# Minibinder substitutions against a Chloroflexota rhodanese domain protein

## Target and site

The target is a rhodanese domain-containing protein from Chloroflexota, and the sequence used may be just one domain of it.

Target sequence: MYTNISPTWLSYLIANSKHFILVDIRDDIDRNINYIKSSYHIKASEITKELKQLTSCKKTKIIIYDSCNDHSPIAATILLKTGYHNISILEGGLKQWLSEQYPVETNTK

Starting binder, 63 residues: NNDDLSALSLRSPTFRAALRVLREVFPNESAEEVIAALRRSGVEVTPALERIYRAFFYGEIEV

A model of the two together, with the target as the first chain:
């Protein structure tokens, strides 16, 4: 079972440099606009292959997000099936993160 | 309603990609077993989403 994590708690984790992997599962178009600092971009289509390259430790804390959390639950199920058992989803996705005015990185000037 | 929400989900490239990977990691399971796995993980599977998952796994729709 995956858990939900609030923007407040994720902000705390980022600031305190806890051991976790933050994953942005959106496509390239969305990633190029903005993203949460320290996140790895791993599109949903590549999630099993590319996550394995980042960590083979199945106990690693993994936090995933998408735009509105519509598809993160399926991605979490996929990861649980492949043996990762410490999966969290950013509650409300990037939309909620932005609405609570947490910081993002941008690539546009 | 439920059918409208189902159509909106299928328009998402991310959702379609997730369905394809879901098939890959559950290669021998029935649609019913995959839906059960989704629910055990904590996924809310509405009747509309259940119809999409069944149609996809039975080969009635493509993504």

The site centers on a helical stretch of the target running from Pro73 to Thr82, with His71, Ala44, Ser45 and the N-terminal Tyr2 nearby. The binder meets it mainly with helix 2, helix 3 and the loop after each.

All structures and effects on binding described here come from computational prediction, and none is measured. Each trial makes one substitution in the incumbent, the best design so far, and is compared with it.

## Trial 1: A18L

Binder Ala18, in helix 2, rests against target Ile74. Replacing it with leucine is predicted to strengthen binding greatly, and the variant becomes the incumbent. Leu18 keeps the Ile74 contact and also reaches target Ala44, His71 and Ala75, while binder Phe26 slips off target Thr77. The larger nonpolar side chain probably fills a hollow that alanine leaves mostly empty.

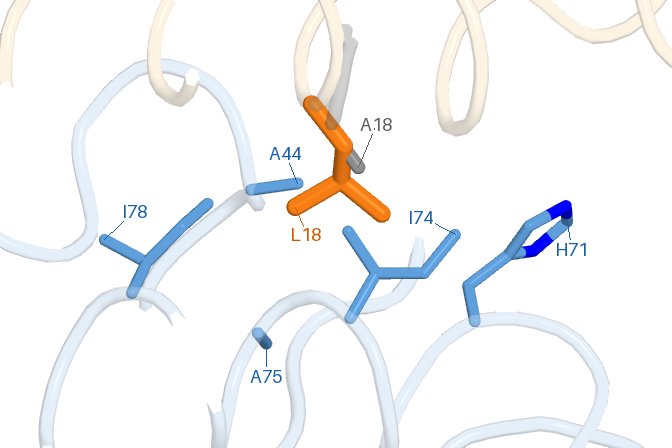
A18L near target Ala44, His71, Ile74, Ala75 and Ile78, with the old side chain in gray, the new one in orange and target residues in blue. Here and below, any dashes link polar atoms that lie close in one sampled model; the text goes by what most predictions agree on, which may be fewer bonds.

## Trial 2: L38I

In the incumbent, Leu38 of helix 3 packs against target Ile74 and Thr77. Its isomer isoleucine is predicted to be deleterious, so leucine stays. Ile38 touches only Ile74. Binder Phe15 loses Ile74, and the contacts around target Tyr2 rearrange. Branching closer to the backbone may give the side chain the wrong shape to reach Thr77.

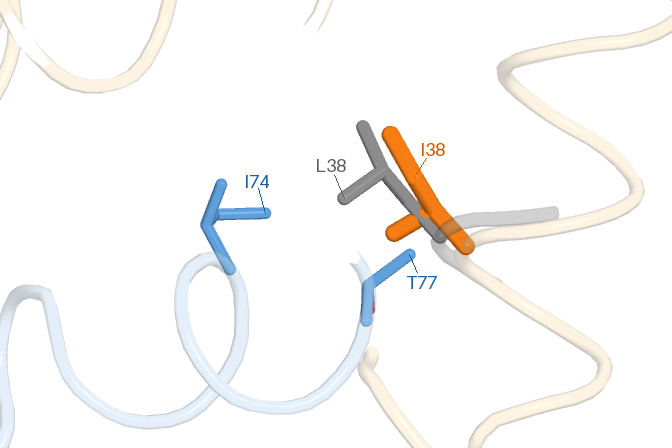
L38I beside target Ile74 and Thr77.

## Trial 3: L18K

Lysine replaces binder Leu18, which sits among target Ala44, His71, Ile74 and Ala75. Predicted binding is sharply reduced, and Leu18 is kept. The variant cannot be placed on the target with confidence, so its contacts are unknown. Burying a charge in this largely nonpolar hollow is probably too costly.

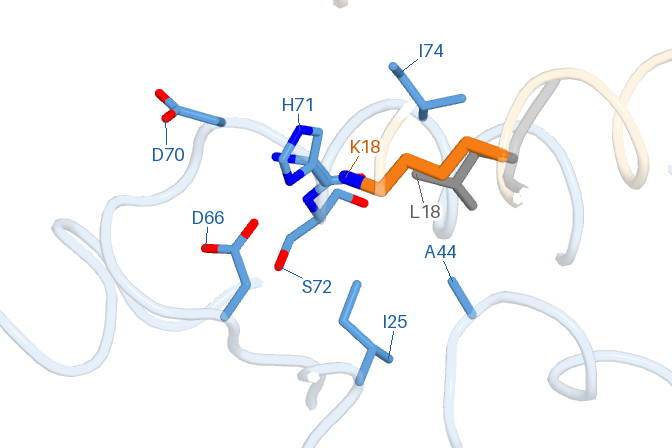
L18K overlaid on the earlier design's pose, with target Ile25, Ala44, Asp66, Asp70, His71, Ser72 and Ile74.

## Trial 4: F26D

Binder Phe26, in the loop after helix 2, lies against target Lys81. An aspartate here is predicted to destabilize the complex severely and is not retained. Despite its opposite charge, Asp26 makes no lasting contact with Lys81 or any other target residue. Binder Leu22 shifts from target Ile74 to Lys81, Val25 loses target Ile78, and Ala17 loses target Ala44. The aromatic ring may both cover the lysine's hydrocarbon stem and hold helix 2 in position.

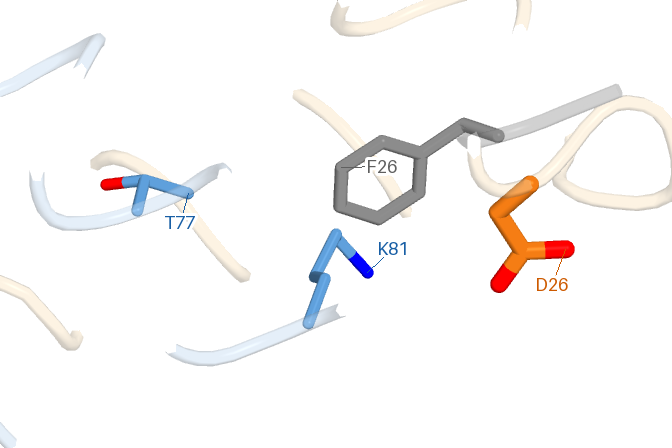
F26D with target Thr77 and Lys81.

## Trial 5: R40L

Binder Arg40, in helix 3, only grazes target Met1. With leucine in its place, predicted binding is essentially unchanged, and the incumbent stands. Leu40 is just as marginal a contact, which probably explains why losing the charge matters so little.

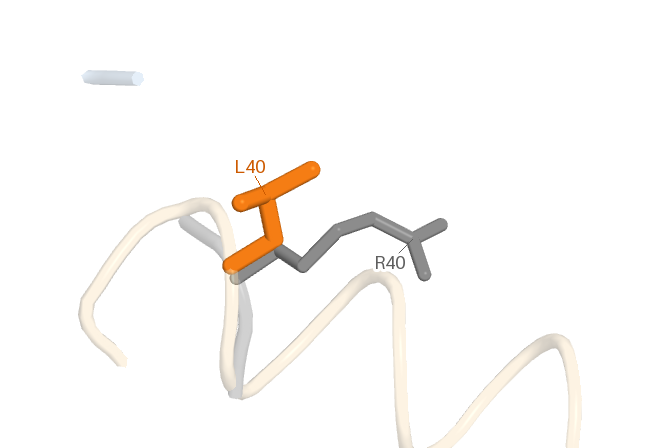
R40L, with no target residue near enough to show.

## Trial 6: V43P

Binder Val43, in the loop after helix 3, contacts target Pro73 and Ile74. The modelled interaction gets weaker with proline, so valine remains. Pro43 touches only Pro73. Binder Gly42 loses its backbone hydrogen bond to target Tyr2, although Ser41 gains one and Phe26 returns to target Thr77. Proline restricts the backbone and has no amide hydrogen, which may suit this loop poorly.

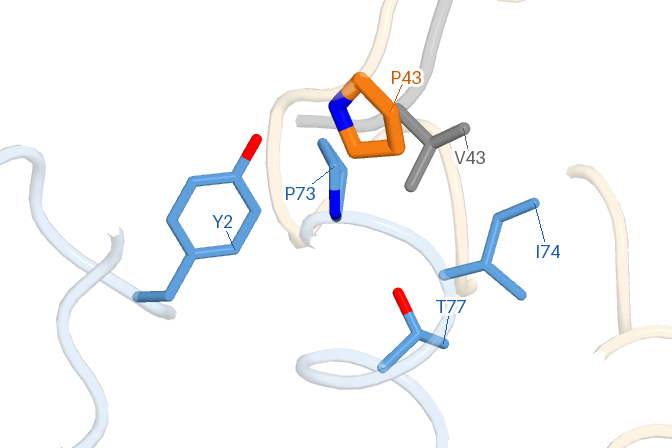
V43P among target Tyr2, Pro73, Ile74 and Thr77.

## Trial 7: V43A

The same binder valine, lying against target Pro73 and Ile74, now becomes alanine. This is predicted to stabilize the complex, and the variant takes over as incumbent, carrying A18L with it. Ala43 gives up the packing but forms a backbone hydrogen bond to target Tyr2. Binder Ser41 gains a backbone-to-backbone bond with Tyr2, and Phe26 regains target Thr77. A small residue without proline's constraints seems to let the loop settle against the target's N-terminus.

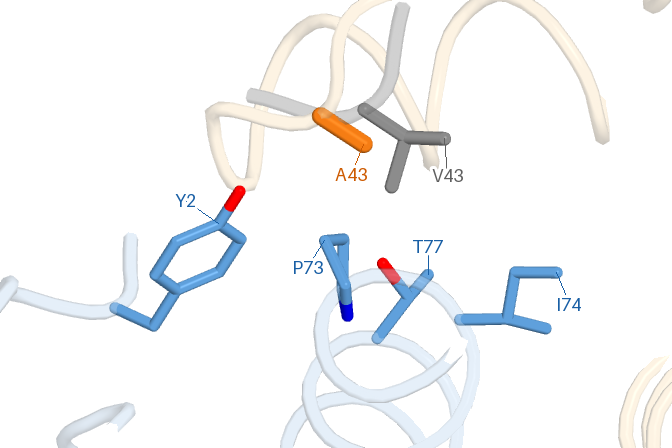
V43A among target Tyr2, Pro73, Ile74 and Thr77.

## Trial 8: L49Y

Binder Leu49, in helix 4, has no consistent contact with the target. Tyrosine is predicted to be neutral and is not adopted. The larger ring finds no partner either, presumably because the position lies outside the interface.

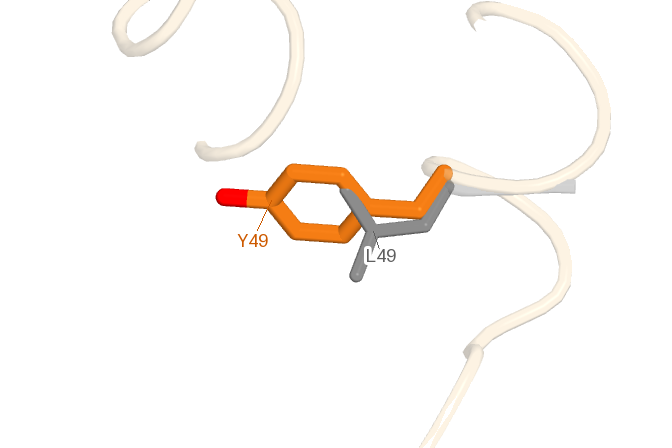
L49Y, with no target residue in drawing range.

## Trial 9: E44R

Binder Glu44, in the loop after helix 3, does not engage the target. Reversing its charge with arginine leaves predicted binding about the same, and the incumbent is kept. Arg44 also stays free of the target, so charge here appears unimportant.

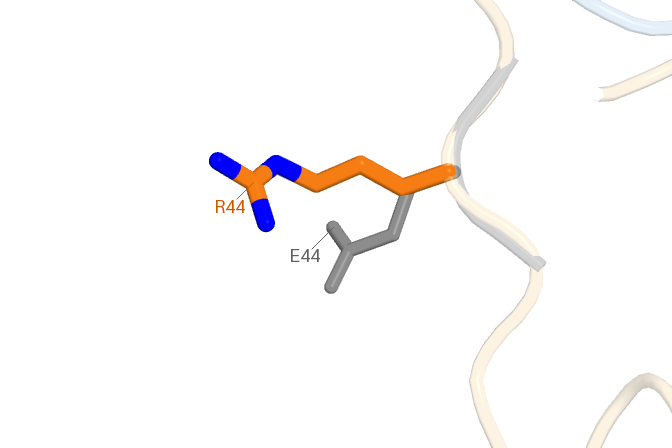
E44R, with no target residue close by.

## Trial 10: S9A

Ser9, in binder helix 1, makes no regular target contact. The modelled interaction is about as strong with alanine, so serine stays. Ala9 does not reach the target either. A hydrogen bond appears between binder Ser12 and target His71, but brings no evident benefit.

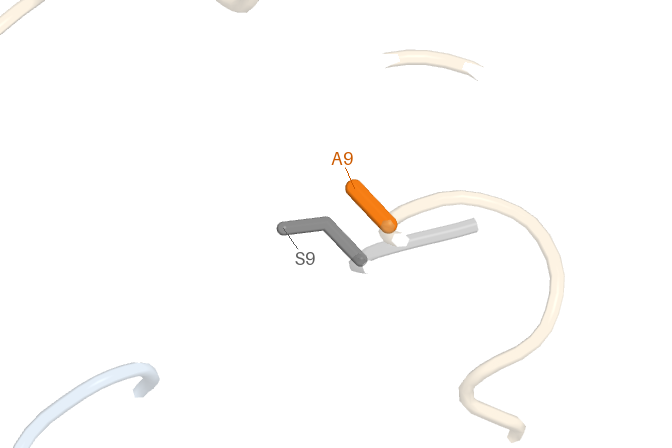
S9A, with no target residue near enough to draw.

## Trial 11: G42A

Binder Gly42, just after helix 3, hydrogen bonds to target Tyr2 through its backbone. Alanine is predicted to weaken binding, and glycine is retained. Ala42 keeps that bond and even packs on Tyr2, but neighboring Ala43 loses its own bond to the tyrosine. Glycine can adopt backbone angles unfavorable to other residues, and the loop may need that freedom.

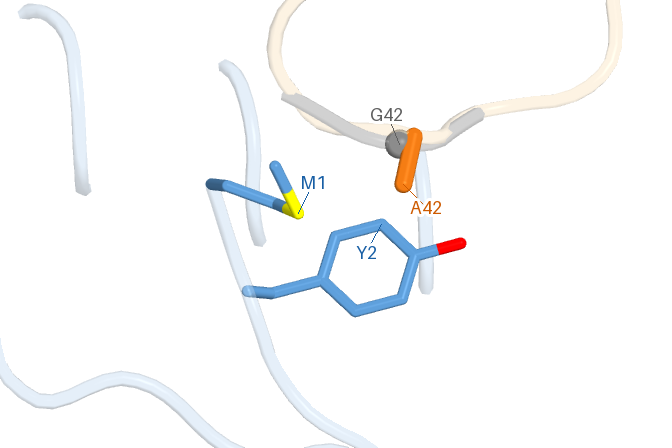
G42A next to target Met1 and Tyr2.

## Trial 12: E29W

Binder Glu29, in the loop after helix 2, forms a salt bridge with target Lys81. Tryptophan is predicted to be strongly deleterious and is dropped. Trp29 packs against the lysine but cannot pair with its charge. Binder Val25 also loses target Ile78, and Phe26 loses target Thr77. The salt bridge may anchor this end of the interface, and the bulky ring may disturb it further.

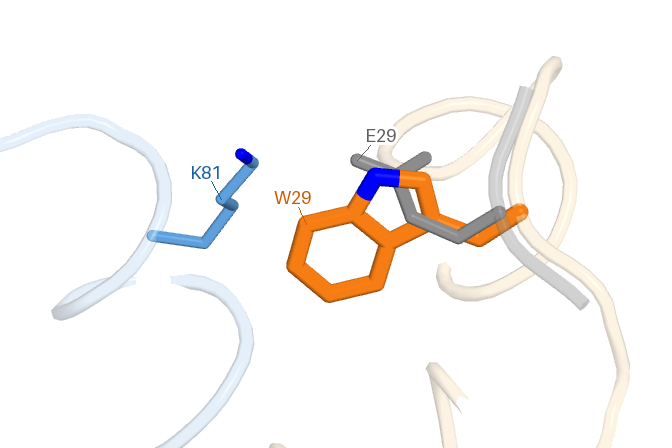
E29W beside target Lys81.

## Trial 13: S41D

Binder Ser41, in helix 3, packs on target Tyr2 and Thr77, with a backbone-to-backbone hydrogen bond to the first and another hydrogen bond to the second. Aspartate has no clear effect on predicted binding, so the incumbent holds. Asp41 preserves both bonds and packs against target Met1, Tyr2 and Leu80, while binder Ser12 gains a hydrogen bond to target His71. Either small polar residue can apparently do this job.

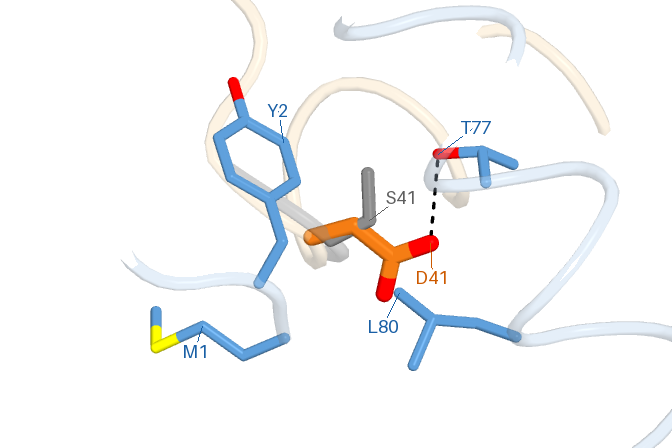
S41D with target Met1, Tyr2, Thr77 and Leu80.

## Trial 14: L22M

Binder Leu22, in helix 2, lies across target Ile74 and Ile78. Methionine is predicted to be neutral, and leucine stays. Met22 covers the same isoleucines, though binder Phe26 loses target Thr77. A nonpolar side chain of similar size seems sufficient for this hydrophobic patch.

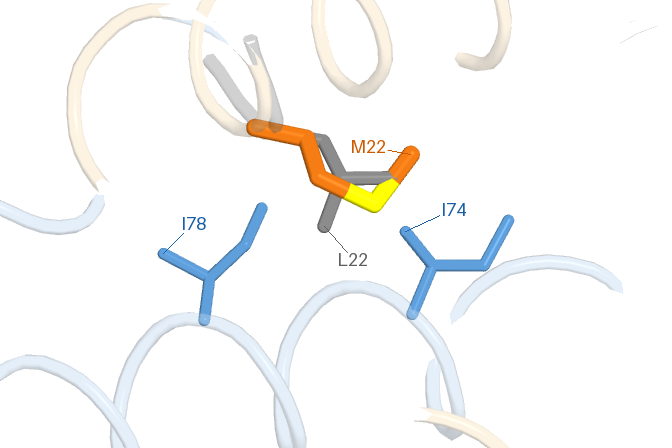
L22M against target Ile74 and Ile78.

## Trial 15: E29L

Binder Glu29, the salt bridge partner of target Lys81, is changed to leucine. Predicted binding is reduced, and glutamate remains. Leu29 has no stable target contact, and once more binder Val25 and Phe26 lose target Ile78 and Thr77, respectively. Since leucine and tryptophan cause the same losses, the missing charge pair is a likelier common cause than bulk.

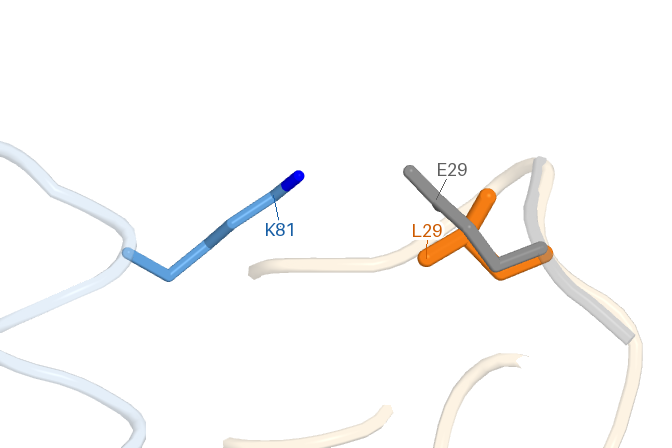
E29L beside target Lys81.

## Trial 16: A37S

Binder Ala37, in helix 3, just brushes target Thr77. Serine leaves the modelled interaction much as it is and is not carried forward. Ser37 is equally peripheral, and its hydroxyl probably lies too far out to find a partner.

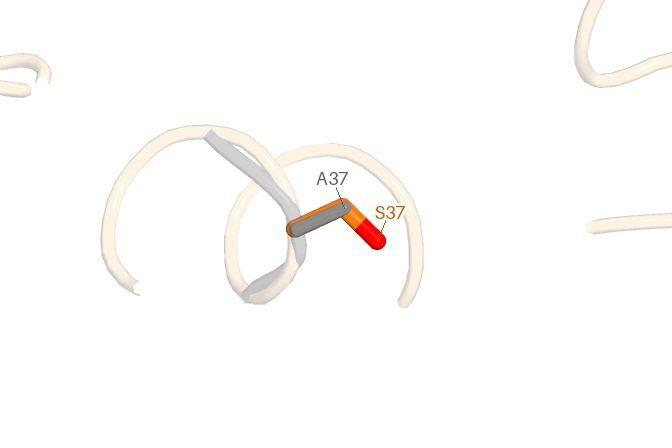
A37S, with no target residue close enough to show.

## The final design

The best design is the one from trial 7, combining A18L and V43A. It is predicted to bind far more strongly than the starting binder, and its interface is modelled with confidence.

Final sequence: NNDDLSALSLRSPTFRALLRVLREVFPNESAEEVIAALRRSGAEVTPALERIYRAFFYGEIEV

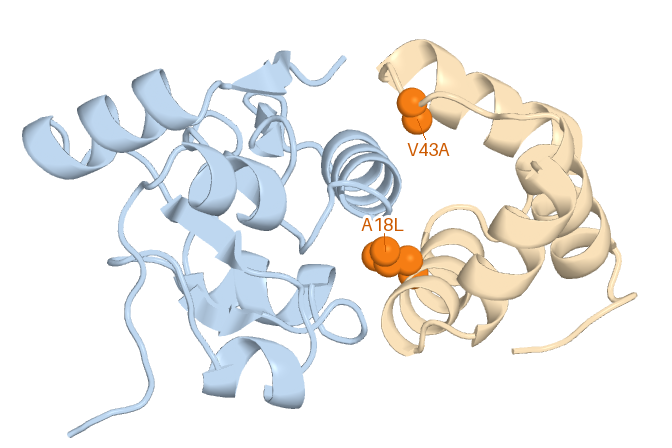
The final complex, with the target in pale blue, the binder in pale orange and the side chains that differ from the start as orange spheres.

## What this target wants from a binder

The predictions favor a nonpolar helix face over target Ile74 and Ile78. Binder position 18 does best with leucine filling the hollow among target Ala44, His71, Ile74 and Ala75, where alanine appears too small and lysine is very poorly tolerated. Position 22 accepts leucine or methionine, while position 38 prefers leucine to isoleucine. Binder Thr14, Phe15, Ala17, Val21 and Val25 complete the modelled surface but are untested.

At target Lys81, the predictions favor an aromatic ring from binder position 26 and an acidic partner from position 29. Aspartate at 26 and hydrophobic residues at 29 are best avoided.

At target Tyr2, backbone hydrogen bonds appear to matter more than added packing. The favored binder arrangement is serine or aspartate at 41, glycine at 42 and alanine at 43, avoiding proline at 43 and even a methyl side chain at 42. The substitutions tried at binder positions 9, 37, 40, 44 and 49, which have little or no target contact, make no appreciable difference to predicted binding.